User: Which surface of the target, a TlpA family protein disulfide reductase from Thiotrichales, does this 87-residue minibinder cover?

Target: MLVKLFSLAKTLFLSIITATVLSTAANAFTDFDSKQTTIEDEIGNGKWTIVEVWASDCGACRAHMPDMVKFDGKLDNVRVLGIALDGQPGKAAAQDMIDEYKMPFKNILSNPIEMNAWMELNAEEGLIGTPTFMIFNPEGKLTALQPGILPTTSLVKYIEANS

Starting binder: RFLNDFDYYYLAPELAEKYIGEFLKKLEEYEERGRDPYDAFEEMAEKIRKKEGITPTQAYWVMLAILRKLGPDSPEFREMMRERVRQ

Structure prediction before any mutation:
């Protein structure tokens, strides 16, 4: 089994390179205008970036979202970035939630597999649920990772204590 | 608190056990034809979503549970996923 998977993965790296010439759909992350994007482009820009990983079927995400909507823009040196885990098949449902809550911040479309892989690579922690919060300082360094709801009053205190 | 309304501890692992054999067979078929195994993953996720009547997100949680059950048996697929998300 490992030998088969190794051969398949090697063939796929070559196919991915070839498919990139024929297709732009190889990258994991898109915005809600179907444009390829990266999480890295959204951090390390001189502001604190608060990443909320959410999904349209997440009750805790829905319950907490009004607080995040109010929080965005309260501090000049802080921005919010959403990452929806609905995947391409669930994009319409994720868009409906963005519209329903009038989210004022950018969202990236992903799925649990892609987000887990990114987190294992960049945060040395796997995805275990939603919501999950990642806090990046103005230089783009991950300084905190919080599975579960993170009260916005705690966010303010954290940023003030570390600014 | 740590998980969405889809109970990852109860539903996703059980469904992962149900579908892991079929997924491995599909990966093998994709390898034989020189096709992208990410497409096998997406095809399986869509099949599970339809058969179980669950959300797309929930189907991806089932697929993540499958990947975690494969563990050491999936290092090449996991490396492919890392390359896919690396920028």
């Amino acid at each position: 089994m490992l030998v088969k998977l190794f051969s398949l993965a090697k063939t796929l790296f070559l196919s991915i390179i070839t498919a990139t010439v024929l297709s732009t759909a190889a990258n994991a992350f898109t915005d809600f205008d179907s444009k390829q994007t990266t999480i890295e482009d959204e951090i390390g820009n001189g502001k604190w970036t608060i990443v909320e990983v959410w999904a349209s079927d997440c009750g805790a995400c829905r319950a907490h979202m009004p607080d995040m909507v109010k929080f965005d823009g309260k501090l000049d040196n802080v921005r919010v970035l959403g990452i929806a885990l609905d995947g391409q098949p669930g994009k319409a449902a994720a868009q409906d939630m963005i519209d329903e809550y009038k989210m004022p911040f950018k969202n990236i479309l992903s799925n649990p597999i892609e987000m887990n892989a990114w987190m294992e690579l960049n945060a040395e922690e796997g995805l275990i649920g939603t919501p999950t919060f990642m806090i990046f300082n103005p230089e783009g360094k991950l300084t905190a990772l919080q599975p579960g709801i993170l009260p916005t009053t705690s966010l303010v205190k954290y940023i003030e204590a570390n600014s | 608190r740590f998980l969405n309304d889809f109970d990852y501890y109860y539903l996703a692992p059980e469904l992962a056990e149900k579908y892991i054999g079929e997924f491995l067979k599909k990966l093998e078929e994709y390898e034989e034809r020189g096709r992208d195994p990410y497409d096998a993953f997406e095809e399986m996720a869509e099949k599970i979503r339809k058969k179980e009547g669950i959300t797309p997100t929930q189907a991806y949680w089932v697929m993540l549970a499958i990947l975690r059950k494969l563990g050491p048996d999936s290092p090449e697929f996991r490396e492919m996923m890392r390359e896919r998300v690396r920028q």

Reply: It covers the target helix running from P112 to L121 and nearby loops bearing D57, L85, P89 and L127 to G129. Structures and outcomes are all computed, not measured: each change in binding reflects how a model rates the predicted interface.

User: The first mutant has L24->A, E83->Q and R84->Q. Of these binder residues, only R84 has a steady partner, a salt bridge to target E114. What happens?

Reply: It is a poorer predicted binder. The binder moves toward the target's hydrophobic N-terminal stretch, with its Q84 against target L8 and its A24 against L14. Losing the salt bridge may help unseat it.

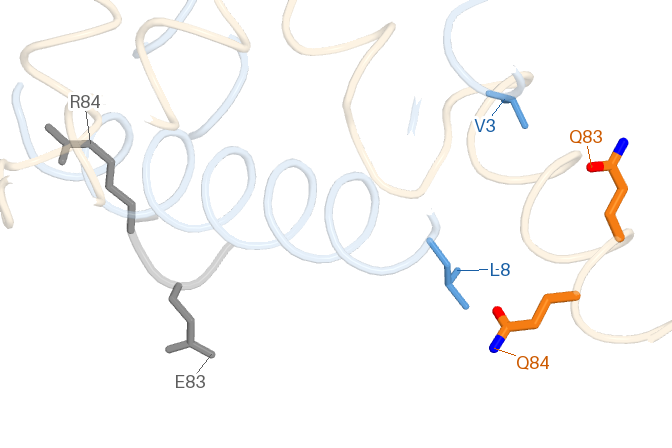
R84->Q and E83->Q near target V3 and L8, with the old binder overlaid on the new pose, old side chains gray, new ones orange and target residues blue. Throughout, dashed lines are the polar contacts of just the one model drawn; the description keeps to bonds found in a majority of the models.

User: What about D5->T, E42->A and Y60->S? D5 grazes target D57 and G59, E42 grazes N111, and Y60 lies against P89, N111 and P112.

Reply: They bring a predicted loss. Binder T5 reaches target T130, but S60 keeps only P112, and the bridge to E114 disappears. Serine probably cannot replace a ring's broad contact with prolines.

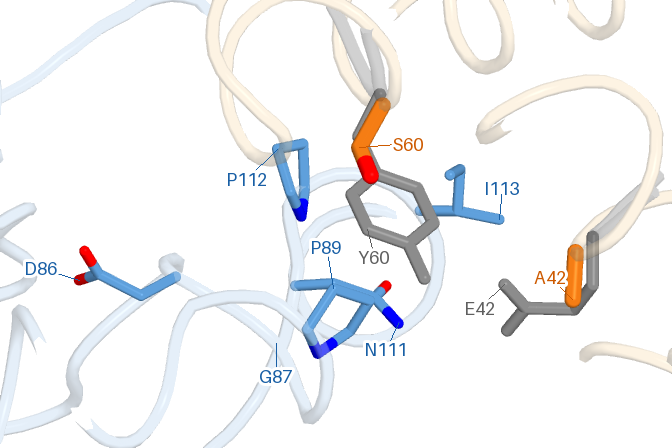
Y60->S and E42->A, with target P89, N111 and P112.

User: And N4->E, M80->L and R84->M? N4 rests on target C58, M80 has no steady partner, and R84 pairs with E114.

Reply: This set is predicted to be damaging. The binder shifts, its E4 finds no partner, and its V85 leaves target F29 and E114. Methionine offers E114 no charge, which may contribute. The starting design remains the current lead.

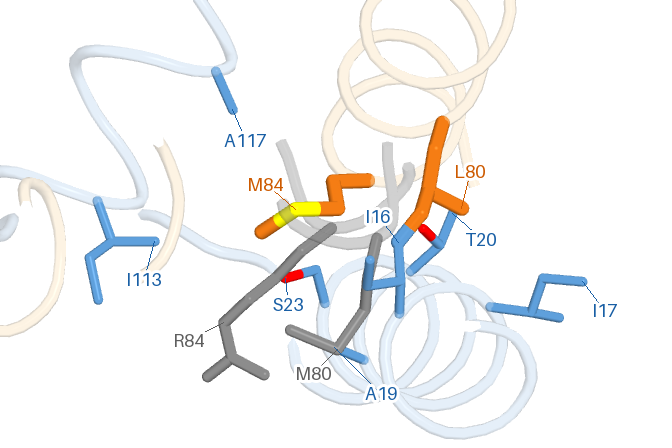
R84->M and M80->L, with target A19, S23 and I113.

User: Next come R1->S, N4->I and F6->L in the binder's N-terminal loop, where only N4 has a steady contact, with target C58.

Reply: This is a better predicted binder and becomes the current lead. Binder I4 settles against target G129, P147 and G148, while L6 brushes I128. Backbone hydrogen bonds also form from binder L3 to target I149 and from binder D5 to T130. Isoleucine plausibly anchors the loop on this nonpolar patch, though its effect is not isolated.

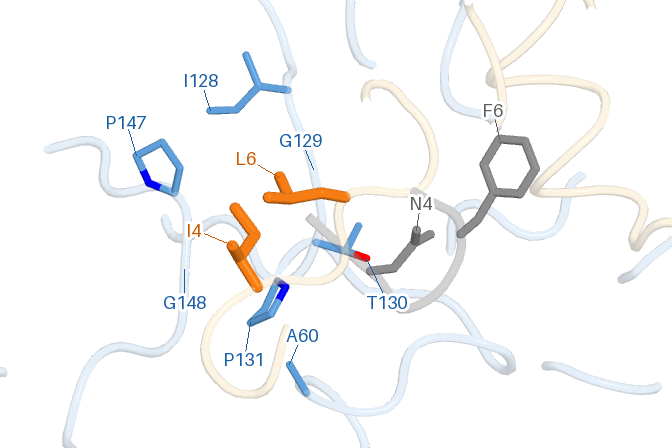
N4->I and F6->L near target G129, P147 and G148, with the old binder overlaid on the new pose.

User: How do F41->I, T57->R and W61->R fare? F41 meets target I113, T57 meets L85, and W61 spans L85, P112 and L127 to G129.

Reply: The predicted loss is large. Binder R57 gains a salt bridge to target D57, but R61 retains only P112, and I41 hardly reaches I113. Stripping aromatic rings from a hydrophobic surface likely costs more than the new ion pair returns.

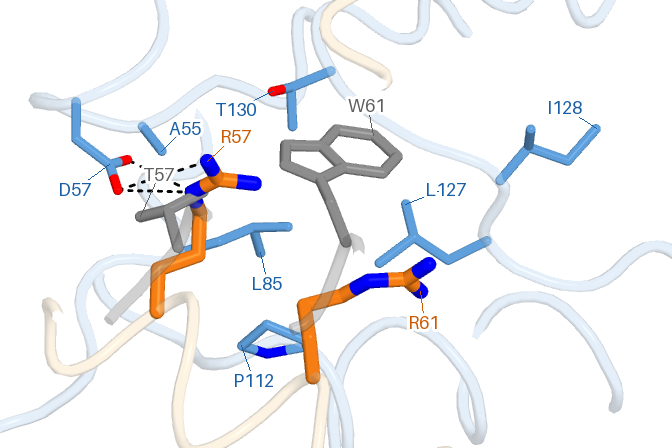
T57->R and W61->R, with target D57, L85, P112 and L127.

User: Consider Y60->T, W61->N and R84->S. Y60 touches target N111 and P112, W61 covers the patch from L85 to G129, and R84 bridges to E114.

Reply: A far poorer predicted binder results. It has no reliable placement, so new contacts cannot be read. Removing two rings and a salt bridge together presumably leaves too little to hold it.

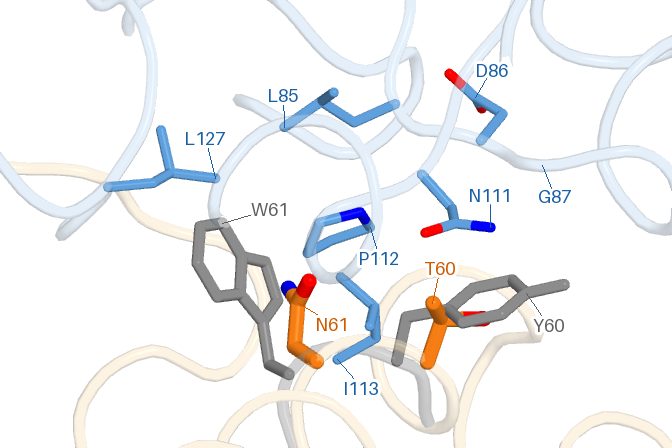
W61->N and Y60->T overlaid on the earlier pose, near target L85, P112 and L127.

User: What of L3->I, Y8->M and L67->V? L3's backbone bonds to target I149, Y8 skims I128, and L67 contacts I113.

Reply: Together they give a predicted loss. Binder I3 keeps the bond and adds nonpolar contact with target I149, but M8 and V67 have no steady partners, and L64 also leaves target I113. Thinner cover over that isoleucine may be the cost.

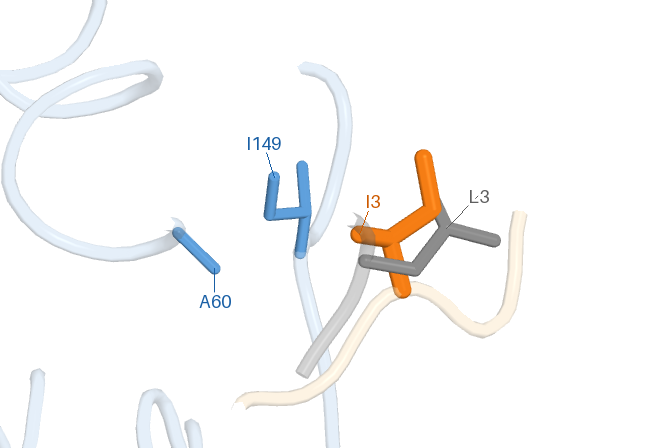
L3->I, with target A60 and I149.

User: Now S1->T, Y38->N and V85->E. S1 has no steady partner, Y38 hydrogen-bonds to target N111 and E114, and V85 nestles among F29, E114, A117 and W118.

Reply: These are predicted to be severely damaging. The binder moves toward the target's N-terminal stretch, its N38 loses both hydrogen bonds, and its E85 has no steady contact. A carboxylate probably suits neither that largely hydrophobic pocket nor the neighboring target E114.

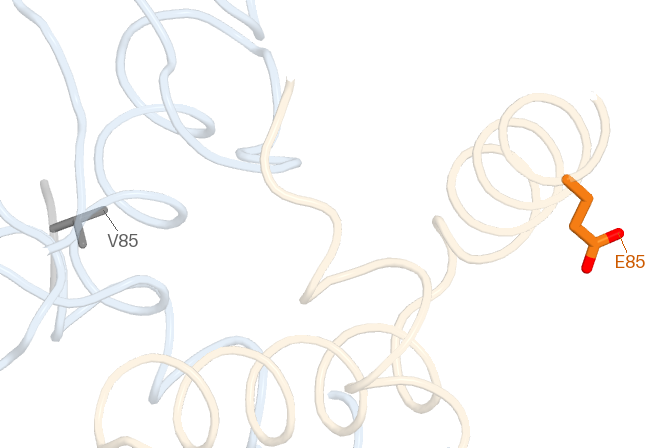
V85->E, with the old binder overlaid on the new pose and no target residue near enough to draw.

User: And D5->M, Q58->H and Y60->W? D5 touches target C58 and shares a backbone bond with T130, Q58 grazes D57, and Y60 meets N111 and P112.

Reply: The outcome is a large predicted loss. Binder W60 adds target I113, but M5 lacks the backbone bond to T130. Binder L3 also loses its bond to I149, and I4 leaves G129 and P147. The loosened N-terminal loop is a likely cause, although the bulkier ring may contribute.

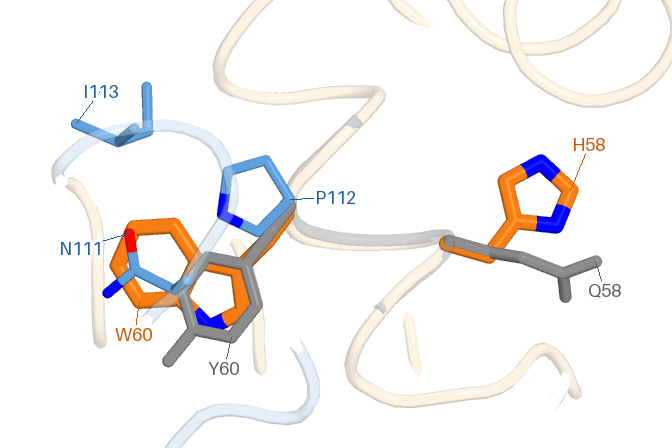
Y60->W and Q58->H near target N111, P112 and I113, with the old binder overlaid on the new pose.

User: How about Y8->W, F41->Y and Q58->M? Y8 lightly touches target I128, F41 rests on I113, and Q58 is just within reach of D57.

Reply: Binding is predicted to weaken. Binder W8 lies on target I128 and hydrogen-bonds to its backbone, while W61 loses that residue; Y41 and M58 keep the old contacts. The tryptophans may compete for I128, but the contacts give no clear explanation.

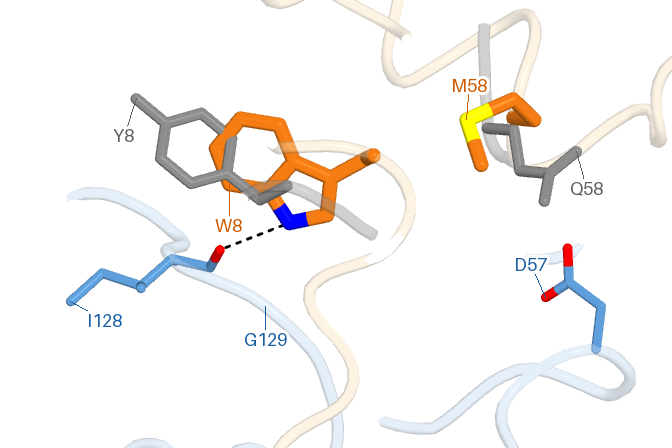
Y8->W and Q58->M, with target D57, I128 and G129.

User: Then L27->F, T57->Y and M81->L? L27 has no steady target contact, T57 touches L85, and M81 lies along I113, E114 and A117.

Reply: The combination is predicted to be advantageous and becomes the current lead. Binder Y57 contacts target A55, D57, L85 and P112 and hydrogen-bonds to T130. F27 has no target partner, and L81 only brushes A117. Tyrosine likely fills space that threonine leaves open, though all three substitutions arrive together.

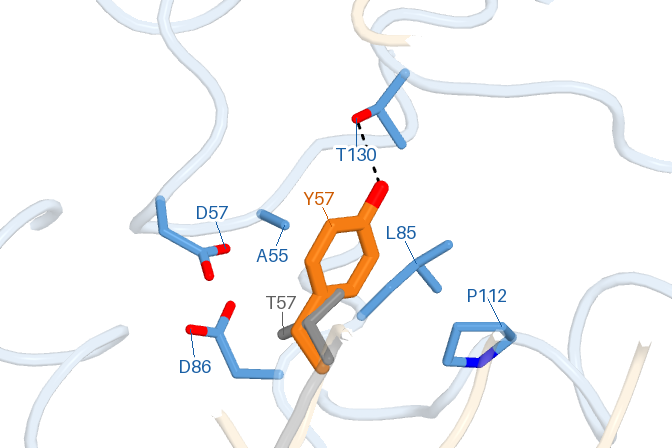
T57->Y, with target A55, D57, L85, P112 and T130.

User: What follows from L3->N, F77->L and R84->I? L3 touches target I149 and bonds to its backbone, F77 has no steady partner, and R84 meets A26 and A28 while pairing with E114.

Reply: A predicted loss follows. Binder N3 keeps the backbone bond without the nonpolar contact, and I84 retains only target A28. Either the missing salt bridge or the reduced hydrophobic contact could be responsible.

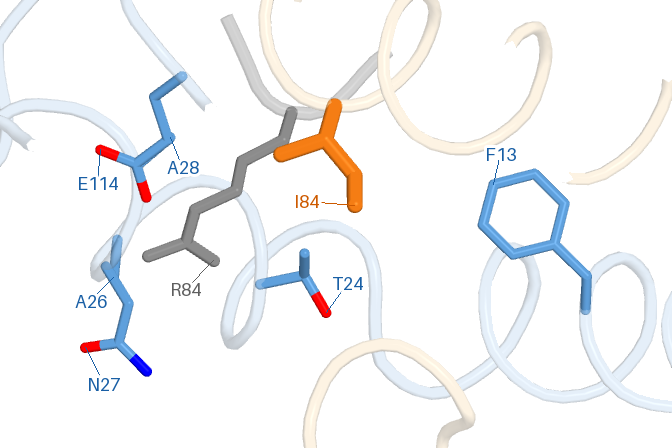
R84->I, with target A26, A28 and E114.

User: And P37->W, L81->Q and R84->F? P37 has no steady target contact, L81 grazes A117, and R84 holds A26, A28 and E114.

Reply: This mutant is a much poorer predicted binder. Its F84 touches target N27, I113 and E114 but cannot form a salt bridge, and its Y38 loses contacts with N111, I113 and E114. Bulky W37 may disturb the neighboring Y38, compounding the lost charge.

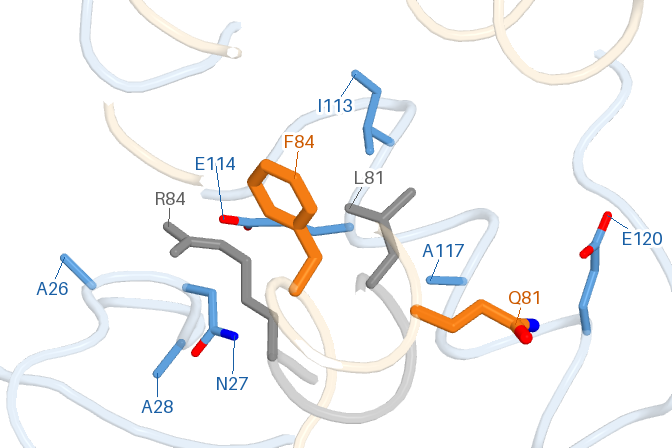
R84->F and L81->Q, with target N27, I113, E114 and A117.

User: What about L3->P, R82->Y and R86->Y? L3 engages target I149, and both arginines lean on L121.

Reply: They are predicted to be tolerated, with little change, so the current lead stays. Binder P3 preserves both interactions with target I149, Y82 moves to A117 and hydrogen-bonds to E120, and Y86 keeps L121. These positions seem able to make comparable contacts with different side chains.

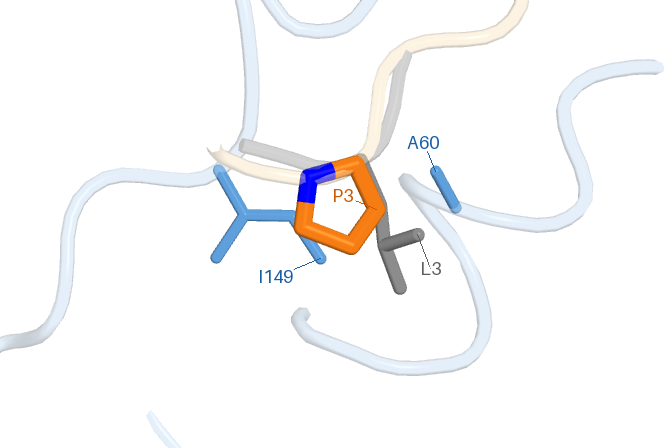
L3->P, with target A60 and I149.

User: Take Y9->H, Y60->D and R78->M. Y9 rests on target I128, Y60 spreads over G87, P89 and N111 to I113, and R78 skims E120.

Reply: The prediction is a loss. Binder D60 keeps only target P112 and I113, H9 hardly reaches I128, and Y38, F41 and L64 all leave I113. A short, charged side chain is probably poor cover for this proline-rich surface.

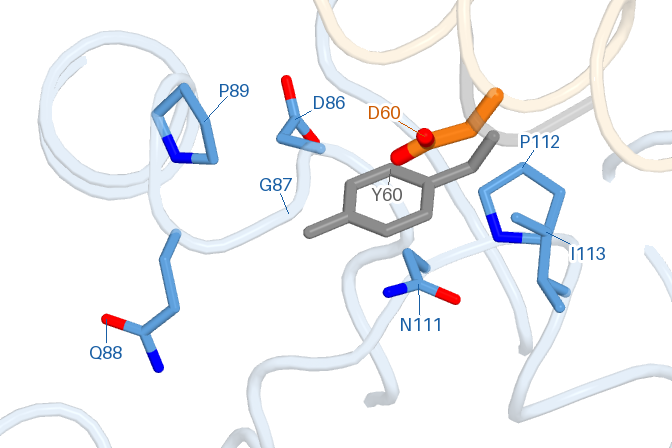
Y60->D, with target G87, P89, N111, P112 and I113.

User: How do E46->M, Y57->F and Q87->F do? E46 grazes target P89, Y57 sits among A55, D57, L85 and P112 while hydrogen-bonding to T130, and Q87 touches T38 and E40.

Reply: They make a poorer predicted binder. Its M46 rests on target P89, and its F87 keeps the old partners. F57 occupies the same site but cannot hydrogen-bond to target T130, suggesting that the tyrosine hydroxyl matters, though the other substitutions may share the cost.

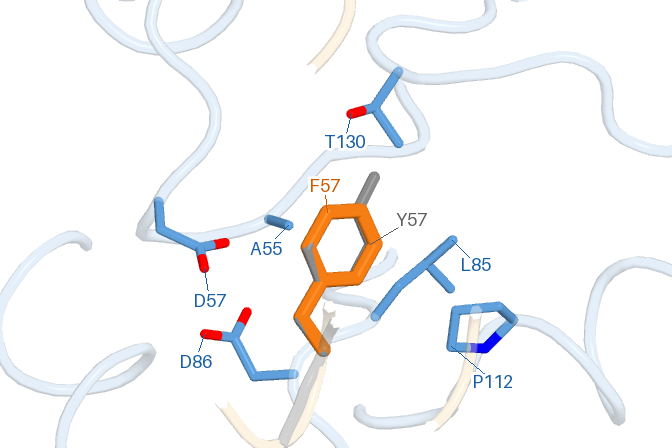
Y57->F, with target A55, D57, L85, P112 and T130.

User: Which design comes out best overall?

Reply: The current lead, carrying R1->S, N4->I, F6->L, L27->F, T57->Y and M81->L. It is a far better predicted binder than the start, with a confidently modelled interface.

Final binder: SFLIDLDYYYLAPELAEKYIGEFLKKFEEYEERGRDPYDAFEEMAEKIRKKEGITPYQAYWVMLAILRKLGPDSPEFREMLRERVRQ

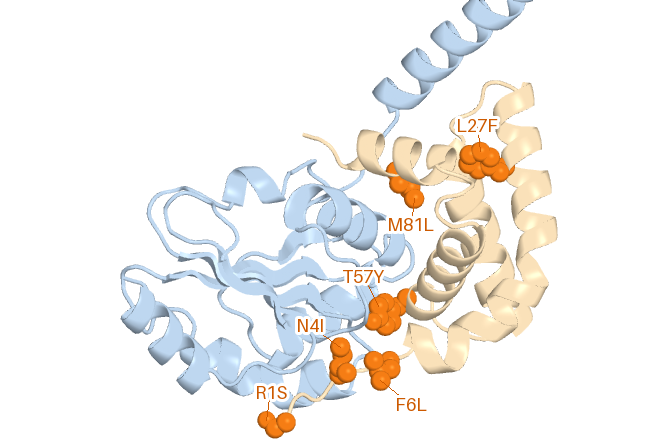
The whole final complex, with the target pale blue, the binder pale orange and side chains that differ from the start as orange spheres.

User: What does this target want from a binder?

Reply: The predictions favor an aromatic and hydrophobic center around target P112 and I113, supplied by binder F41, Y60, W61 and L64. Beside it, they favor tyrosine at binder position 57, with its ring against target L85 and its hydroxyl bonded to T130.

Around target E114, they favor binder R84 for the salt bridge, Y38 for hydrogen bonds, and a small nonpolar V85 in the adjoining pocket. In the binder's N-terminal loop, they favor hydrophobic I4 against target P147, with backbone bonds from positions 3 and 5 to target I149 and T130. Binder positions 3, 82 and 86 appear more permissive.

Because the substitutions come in groups, each assignment is an inference. Still, the predictions argue against replacing the central rings with small or charged side chains, removing the positive charge at binder position 84, putting an acid at 85, or adding bulk at the expense of existing hydrogen bonds.